Target, a bacterial mRNA interferase: MKIGDVYLVEIPTDGGHEQAGLRPALIVQSEEKINELPTVLIVPLTSKTKATIFPFTFLIEPNQSNNLSSSSVALVFQLRAIDKRRLKHKIGKLEKRMILHMKQILKEIMELNTK

Starting design, a 66-residue minibinder: SMEEKMRQLINFLQFITKIMDIYFAYPDKAEKKRALEEVAKEVEAADLSPKQKRIAKKAIKKLIAN

Predicted complex (target, then binder):
């Protein structure tokens, strides 16, 4: 399990407006930290492509690397920790340029804490 | 402080999530606009940095215009 892997994940419902159920998500943690912690950081995906109007999102088109079934939007602002047991199986992996793009967005989010 | 900045970041991300949930929850434009305008008031009053408030309010304005 590596950063940029696409997993099918069981996202728990908590009574909010968050996406729930069995959904694709991106792995954000490094392989080293994944082995040390009972939880993993993920970015959920949605098939609601209009979500690209929101900040801190990016569009992912299906390809043979990621094996997504439809156009998807990564909701980077919904970065969350989940129990590793909720990771069901790996679907695929993002190409390197998309992984770098996700990292750039994460950096922008974290830089909102500066000044 | 670091604690204050982390709390503001969490609040900001929660507001972006709330805005997105409202945008997709209301099929009626008038109800959507009313709900988003209420969130804009909440954002202005919230414990957020000036930059975070500007980004959230800009997103709301964009969604209301569409």
């Amino acid at each position: 399990m590596k950063i940029g892997d696409v997993y099918l994940v069981e996202i728990p419902t908590d009574g909010g407006h968050e996406q729930a159920g069995l959904r694709p998500a991106l792995i954000v943690q490094s392989e080293e930290k994944i082995n040390e912690l009972p939880t993993v950081l993920i970015v959920p995906l949605t098939s609601k492509t209009k979500a690209t109007i929101f900040p801190f999102t990016f569009l992912i088109e299906p390809n043979q690397s990621n094996n997504l079934s439809s156009s998807s939007v990564a909701l980077v602002f919904q970065l969350r920790a989940i129990d590793k047991r909720r990771l069901k199986h790996k679907i695929g992996k993002l190409e390197k340029r998309m992984i770098l793009h996700m990292k750039q967005i994460l950096k922008e989010i974290m830089e909102l804490n500066t000044k | 402080s670091m604690e204050e900045k982390m709390r503001q970041l969490i609040n900001f991300l929660q507001f972006i999530t709330k805005i997105m949930d409202i945008y997709f929850a209301y099929p009626d434009k008038a109800e959507k606009k009313r709900a988003l305008e209420e969130v804009a008031k909440e954002v202005e009053a919230a414990d957020l940095s000036p930059k975070q408030k500007r980004i959230a309010k800009k997103a709301i304005k964009k969604l209301i215009a569409n």

The site combined a largely hydrophobic patch (target I53, F54, P55, F56, L75 and F77, bordered by K48, K50 and A51) with a helical segment near the C-terminus (target I109, M110, L112 and N113). Binder helix 1 spanned both regions, while helix 3 met target I53, F54 and L112.

All structures and effects on binding were computed, and none was tested experimentally. Each design applied swaps to the incumbent, the best binder up to that point, and was compared with it.

## Design 1: M20L and Y23F

M20L with Y23F was predicted to destabilize the complex, and neither was retained. Binder L20 still met target F54, L75 and F77, and binder F23 stayed against target F54. The swaps introduced a branched side chain and removed a hydroxyl, but the unchanged contacts did not explain the decline.

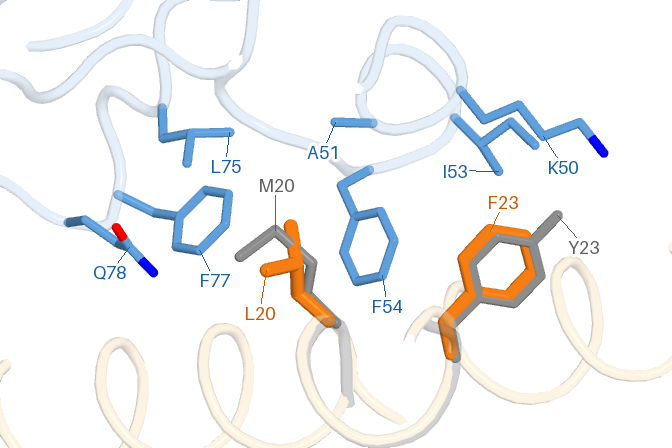
M20L and Y23F near target F54, L75 and F77, with old side chains in gray, new ones in orange and target residues in blue. These views use one predicted model apiece and draw its polar contacts as dashes; a bond that most other predictions lack is treated as absent in the text.

## Design 2: L9H and I16V

Under L9H and I16V, modeled binding was worse, and the incumbent stood. Binder L9 had rested against target I109 and M110; histidine kept I109 and hydrogen-bonded to its backbone, but lost M110. The smaller binder V16 still reached target F77. The new bond may not have compensated for the reduced nonpolar surface.

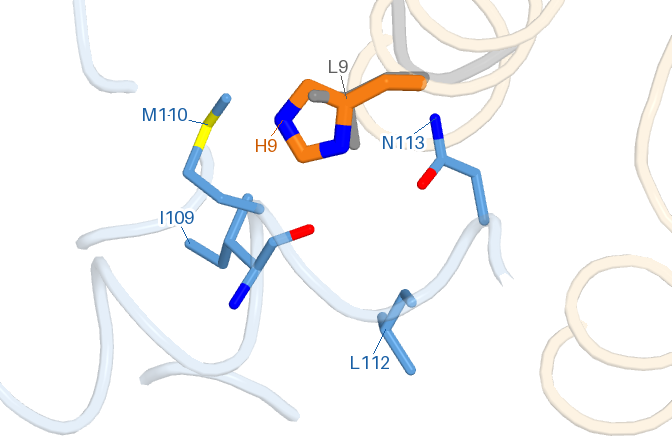
L9H with target I109, M110, L112 and N113.

## Design 3: M6Y and F24S

M6Y with F24S lowered predicted affinity and was set aside. Binder F24 had lain against target K48, K50 and A51, and binder M6 had grazed target N113. Neither replacement held a lasting contact. A phenyl ring can cover the aliphatic stems of lysines as serine cannot, so its removal was a plausible cost, although contacts also shifted elsewhere.

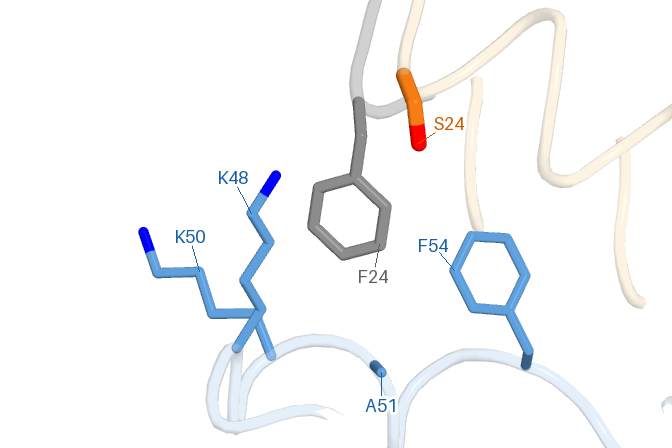
F24S with target K48, K50, A51 and F54.

## Design 4: M6R and F12L

With M6R and F12L, the binder was predicted to grip about as well as the incumbent, which was kept. Binder R6 found no stable partner, and L12 only brushed target L112, whereas F12 had engaged both target F56 and L112. New contacts from binder I16 to target P55 and F56 may have offset the missing ring.

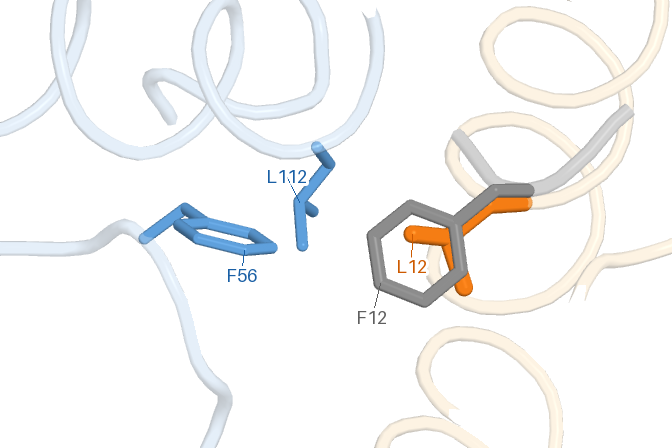
F12L with target F56 and L112.

## Design 5: L9F and K62L

Given L9F and K62L, affinity was expected to decrease sharply, and both were dropped. Binder F9 kept target I109 and M110 and added N113, but binder L13 lost target I109. Binder position 62 also gave up a marginal contact with target I53. The ring may have crowded the neighboring helical turn, though neither swap was tested alone.

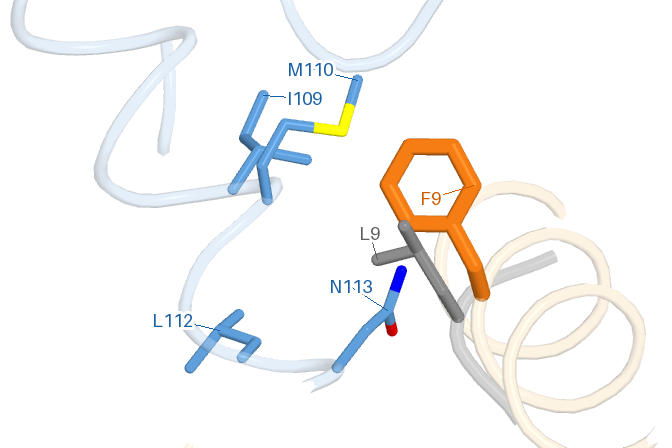
L9F with target I109, M110, L112 and N113.

## Design 6: K5N and M20T

K5N with M20T was a predicted impairment and was not carried forward. Binder N5 preserved the contact with target N113. Binder T20 kept target F54 and F77 but no longer reached L75, and binder I19 lost target F54. Despite gains elsewhere, threonine was perhaps too short and polar for this hydrophobic patch.

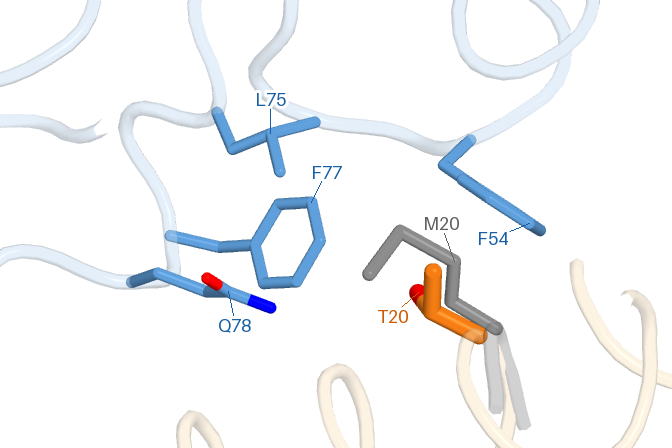
M20T with target F54, L75, F77 and Q78.

## Design 7: T17F and I19Y

T17F with I19Y was predicted to destabilize the complex severely, leaving the incumbent in place. Binder T17 had lightly touched target F77 and Q78, and binder I19 had leaned on target F54. The variant could not be placed reliably, so its contacts were unknown. Crowding by the added rings was possible but conjectural.

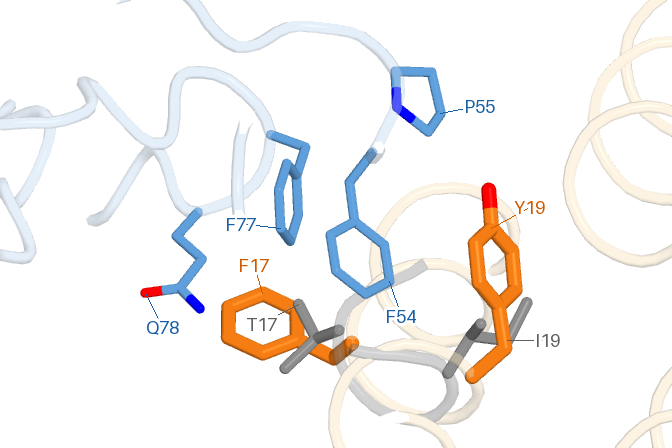
T17F and I19Y with target F54, P55, F77 and Q78.

## Design 8: L9Y and I16W

Under L9Y and I16W, computed binding was worse, and the pair was discarded. Binder Y9 retained target I109 and M110, while binder W16 added target P55 and F56 to the existing F77 contact. This wider coverage did not account for the result, although a second decline with a large ring at binder position 9 suggested a poor fit there.

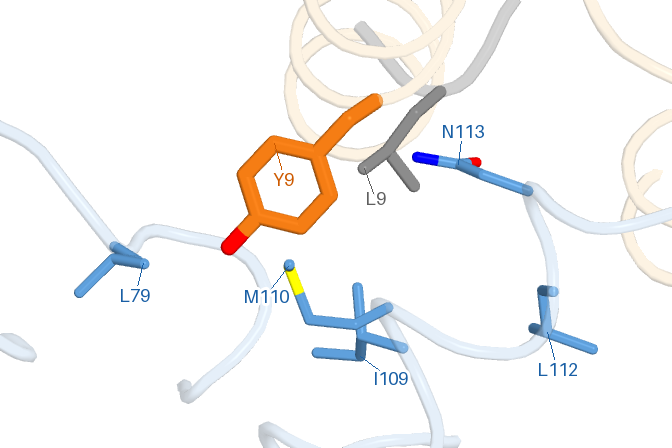
L9Y with target L79, I109, M110, L112 and N113.

## Design 9: D21S and K62W

D21S with K62W moved predicted affinity down, so the incumbent remained. Binder W62 lay more fully against target I53 than lysine had, whereas binder S21 lost the contact that aspartate had made with target H17. A carboxylate can pair favorably with histidine, and losing it may have outweighed the added packing.

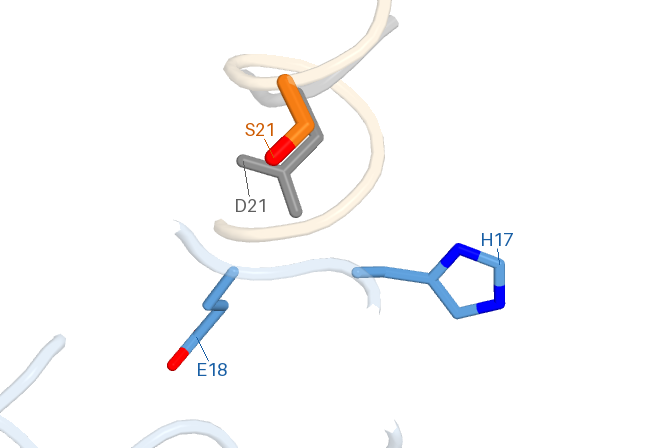
D21S with target H17 and E18.

## Design 10: L13Y and M20W

With L13Y and M20W, the modeled grip was about the same, and neither swap was adopted. Binder Y13 left target F77 and I109 for Q78. Binder W20 kept methionine's partners and added target A51, while binder F24 lost target K50 and A51 and binder L9 lost target I109. Binder Q8 and S49 gained hydrogen bonds to target N113 and the L112 backbone, respectively. Gains and losses apparently balanced.

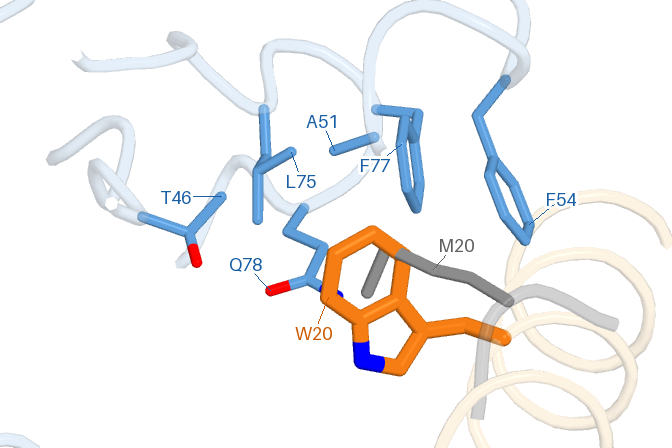
M20W with target A51, F54, L75 and F77.

## Design 11: K5R and I16L

Given K5R and I16L, affinity was expected to increase, and this design became the incumbent. Binder R5 stayed against target N113 and added a hydrogen bond to its backbone. Binder L16 reached target P55, F56 and F77, where isoleucine had met only F77. Binder M20 also gained target A51, and binder I55 gained target L112. Leucine branches farther from the backbone than isoleucine and favors helices, which may have seated it better among these rings, but either swap could have contributed.

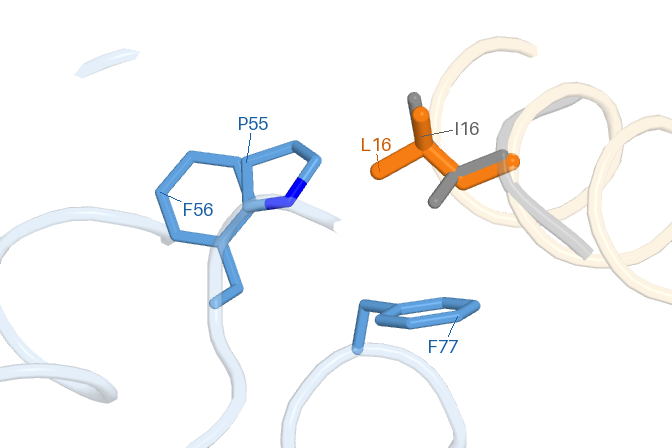
I16L with target P55, F56 and F77.

## Design 12: M6Q and F12W

M6Q with F12W was a large predicted impairment and was rejected. In the incumbent, binder M6 made a backbone hydrogen bond to target N113; glutamine held no persistent contact. Binder W12 kept target F56 and L112, but binder L9 and L13 both lost target I109. The larger indole may have wedged this part of helix 1 away from the target.

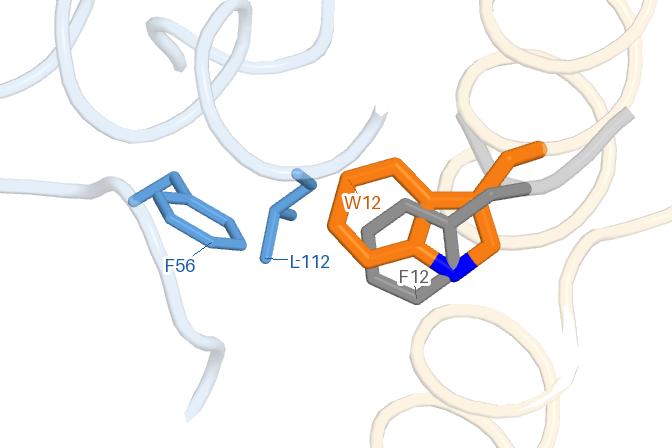
F12W with target F56 and L112.

## Design 13: K62R and L63I

K62R with L63I was predicted to stabilize the complex, and both joined the incumbent. As before, binder position 62 met target I53, and binder position 63 met target I53 and F54. Elsewhere, binder L9 lost a contact with target N113. These conservative swaps may have refined the fit of helix 3, but the contacts offered no clear reason for the gain.

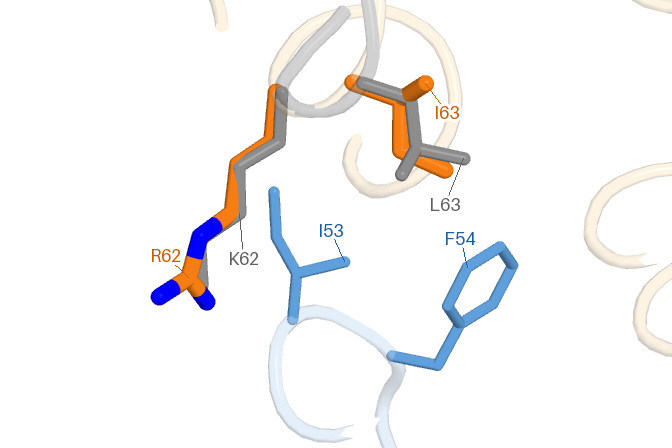
K62R and L63I with target I53 and F54.

## Design 14: L16I and F24A

Under L16I and F24A, modeled binding was much worse, and the incumbent stood. Binder I16 kept target P55 and F77 but lost F56. Binder A24 relinquished target K48, K50 and A51, and binder N66 parted from target I53. The result agreed with designs 3 and 11 in suggesting a preference for binder F24 and L16, without separating their effects.

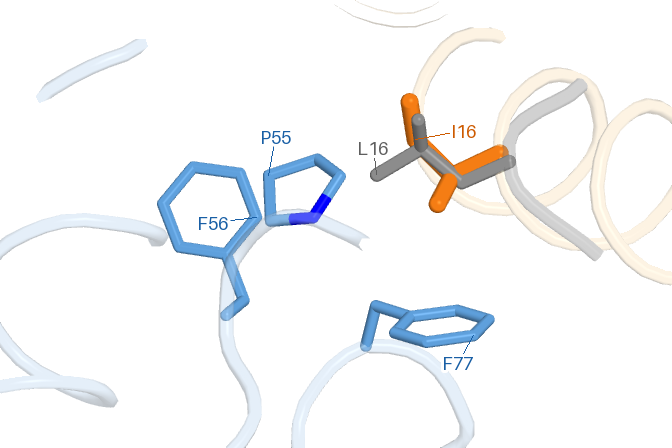
L16I with target P55, F56 and F77.

## Design 15: F12W and R62L

F12W with R62L sharply lowered predicted affinity and was not retained. Binder W12 again kept target F56 and L112. Binder L62 only skimmed target I53, against which arginine had rested, and binder N66 lost that residue. Tryptophan at binder position 12 had now accompanied two large declines with different partners, making its bulk the likelier cause.

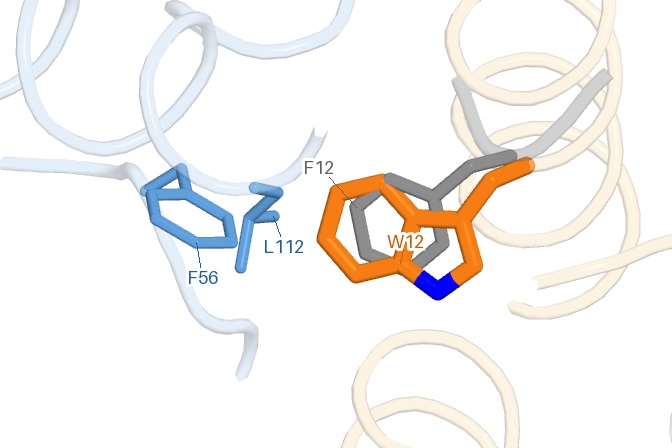
F12W beside target F56 and L112.

## Design 16: S49R and I63A

With S49R and I63A, the binder was predicted to grip better and became the incumbent. In a binder loop, S49 had brushed target L112 and N113, and arginine made similarly faint contact with target L112, T114 and K115. Binder A63 kept target F54 but released I53. Elsewhere, binder T17 gained a hydrogen bond to target Q78, and binder L9 and I55 reached target N113 and P55, respectively. The smaller alanine may have let the helices settle differently, although its effect was not isolated.

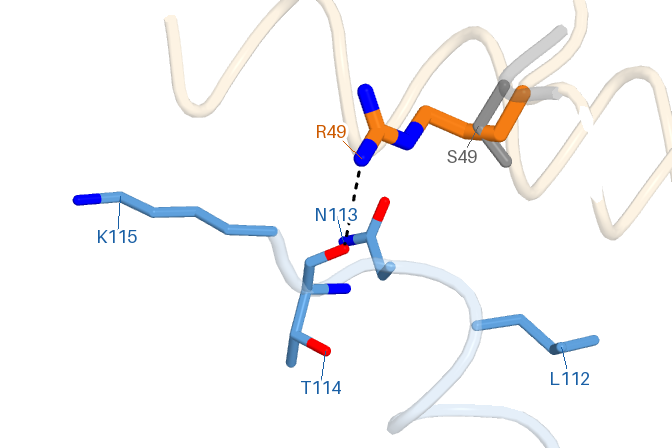
S49R with target L112, N113, T114 and K115.

## Design 17: R5A and R62L

Given R5A and R62L, affinity was expected to stay roughly level, and the incumbent kept both arginines. Binder A5 still met target N113. Binder L62 exchanged arginine's hydrogen bond to the target I53 backbone for a glancing contact. Neither arginine therefore seemed essential in this background, which further implicated F12W in design 15.

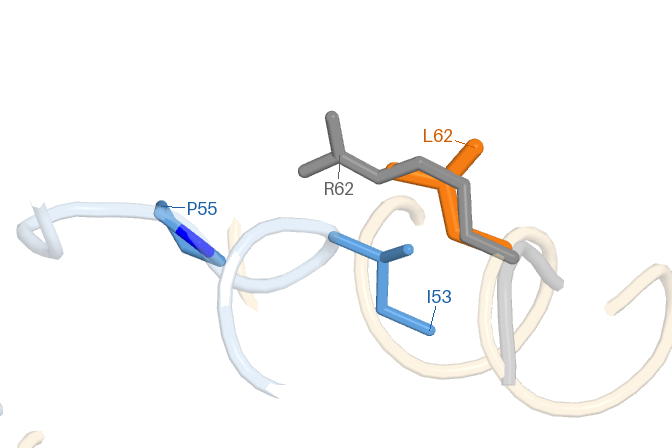
R62L with target I53 and P55.

## Design 18: I19L and N66Q

I19L with N66Q was predicted to make little difference and was not adopted. Binder L19 met target F54 as isoleucine had, binder Q66 firmed up a marginal contact with target I53, and binder A59 gained target P55. Both swaps preserved side-chain character, and the added contacts apparently contributed little.

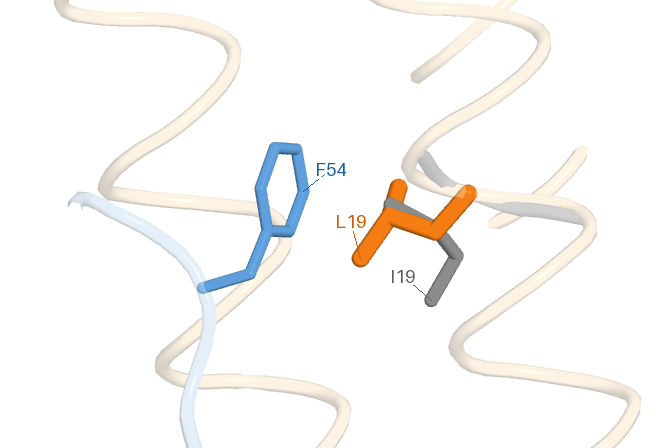
I19L with target F54.

## Final design and target preferences

Design 16 was the best overall, with predicted binding far better than that of the start. It carried K5R, I16L, S49R, K62R and L63A, the last by way of isoleucine.

Final sequence: SMEERMRQLINFLQFLTKIMDIYFAYPDKAEKKRALEEVAKEVEAADLRPKQKRIAKKAIKRAIAN

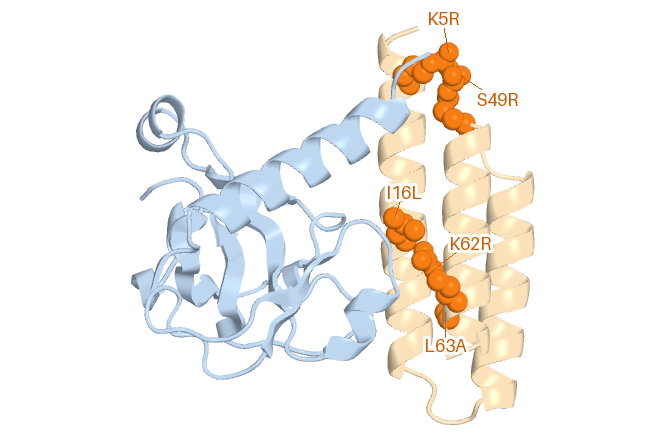
The whole final complex, with the target in pale blue, the binder in pale orange and side chains that differ from the start as orange spheres.

The final interface was modeled with confidence and rested mainly on the hydrophobic face of binder helix 1. Binder L9, F12 and L13 together covered target I109, M110 and L112 and extended to F56 and F77. Binder L16 lay among target P55, F56 and F77; binder I19, M20 and Y23 gathered around target F54; and binder F24 met target K48, K50 and A51. Hydrogen bonds joined binder M6, T17 and R62 to target N113, Q78 and I53, respectively.

Because all swaps came in pairs, preferences at single positions remained inferences. On the binder, the predictions favored leucine at 9 and 16, a long hydrophobic side chain such as methionine at 20, and phenylalanine at 24. Position 12 accommodated phenylalanine or leucine, and 19 isoleucine or leucine. Alanine sufficed at 63, and the arginines at 5 and 62 appeared replaceable.

The predictions disfavored designs with aromatic rings at binder position 9, tryptophan at 12, β-branched residues or tryptophan at 16, leucine or threonine at 20, serine at 21, small residues at 24, or rings at 17 and 19 together. Overall, they favored hydrophobic side chains matched in size and shape to the target surface over added bulk.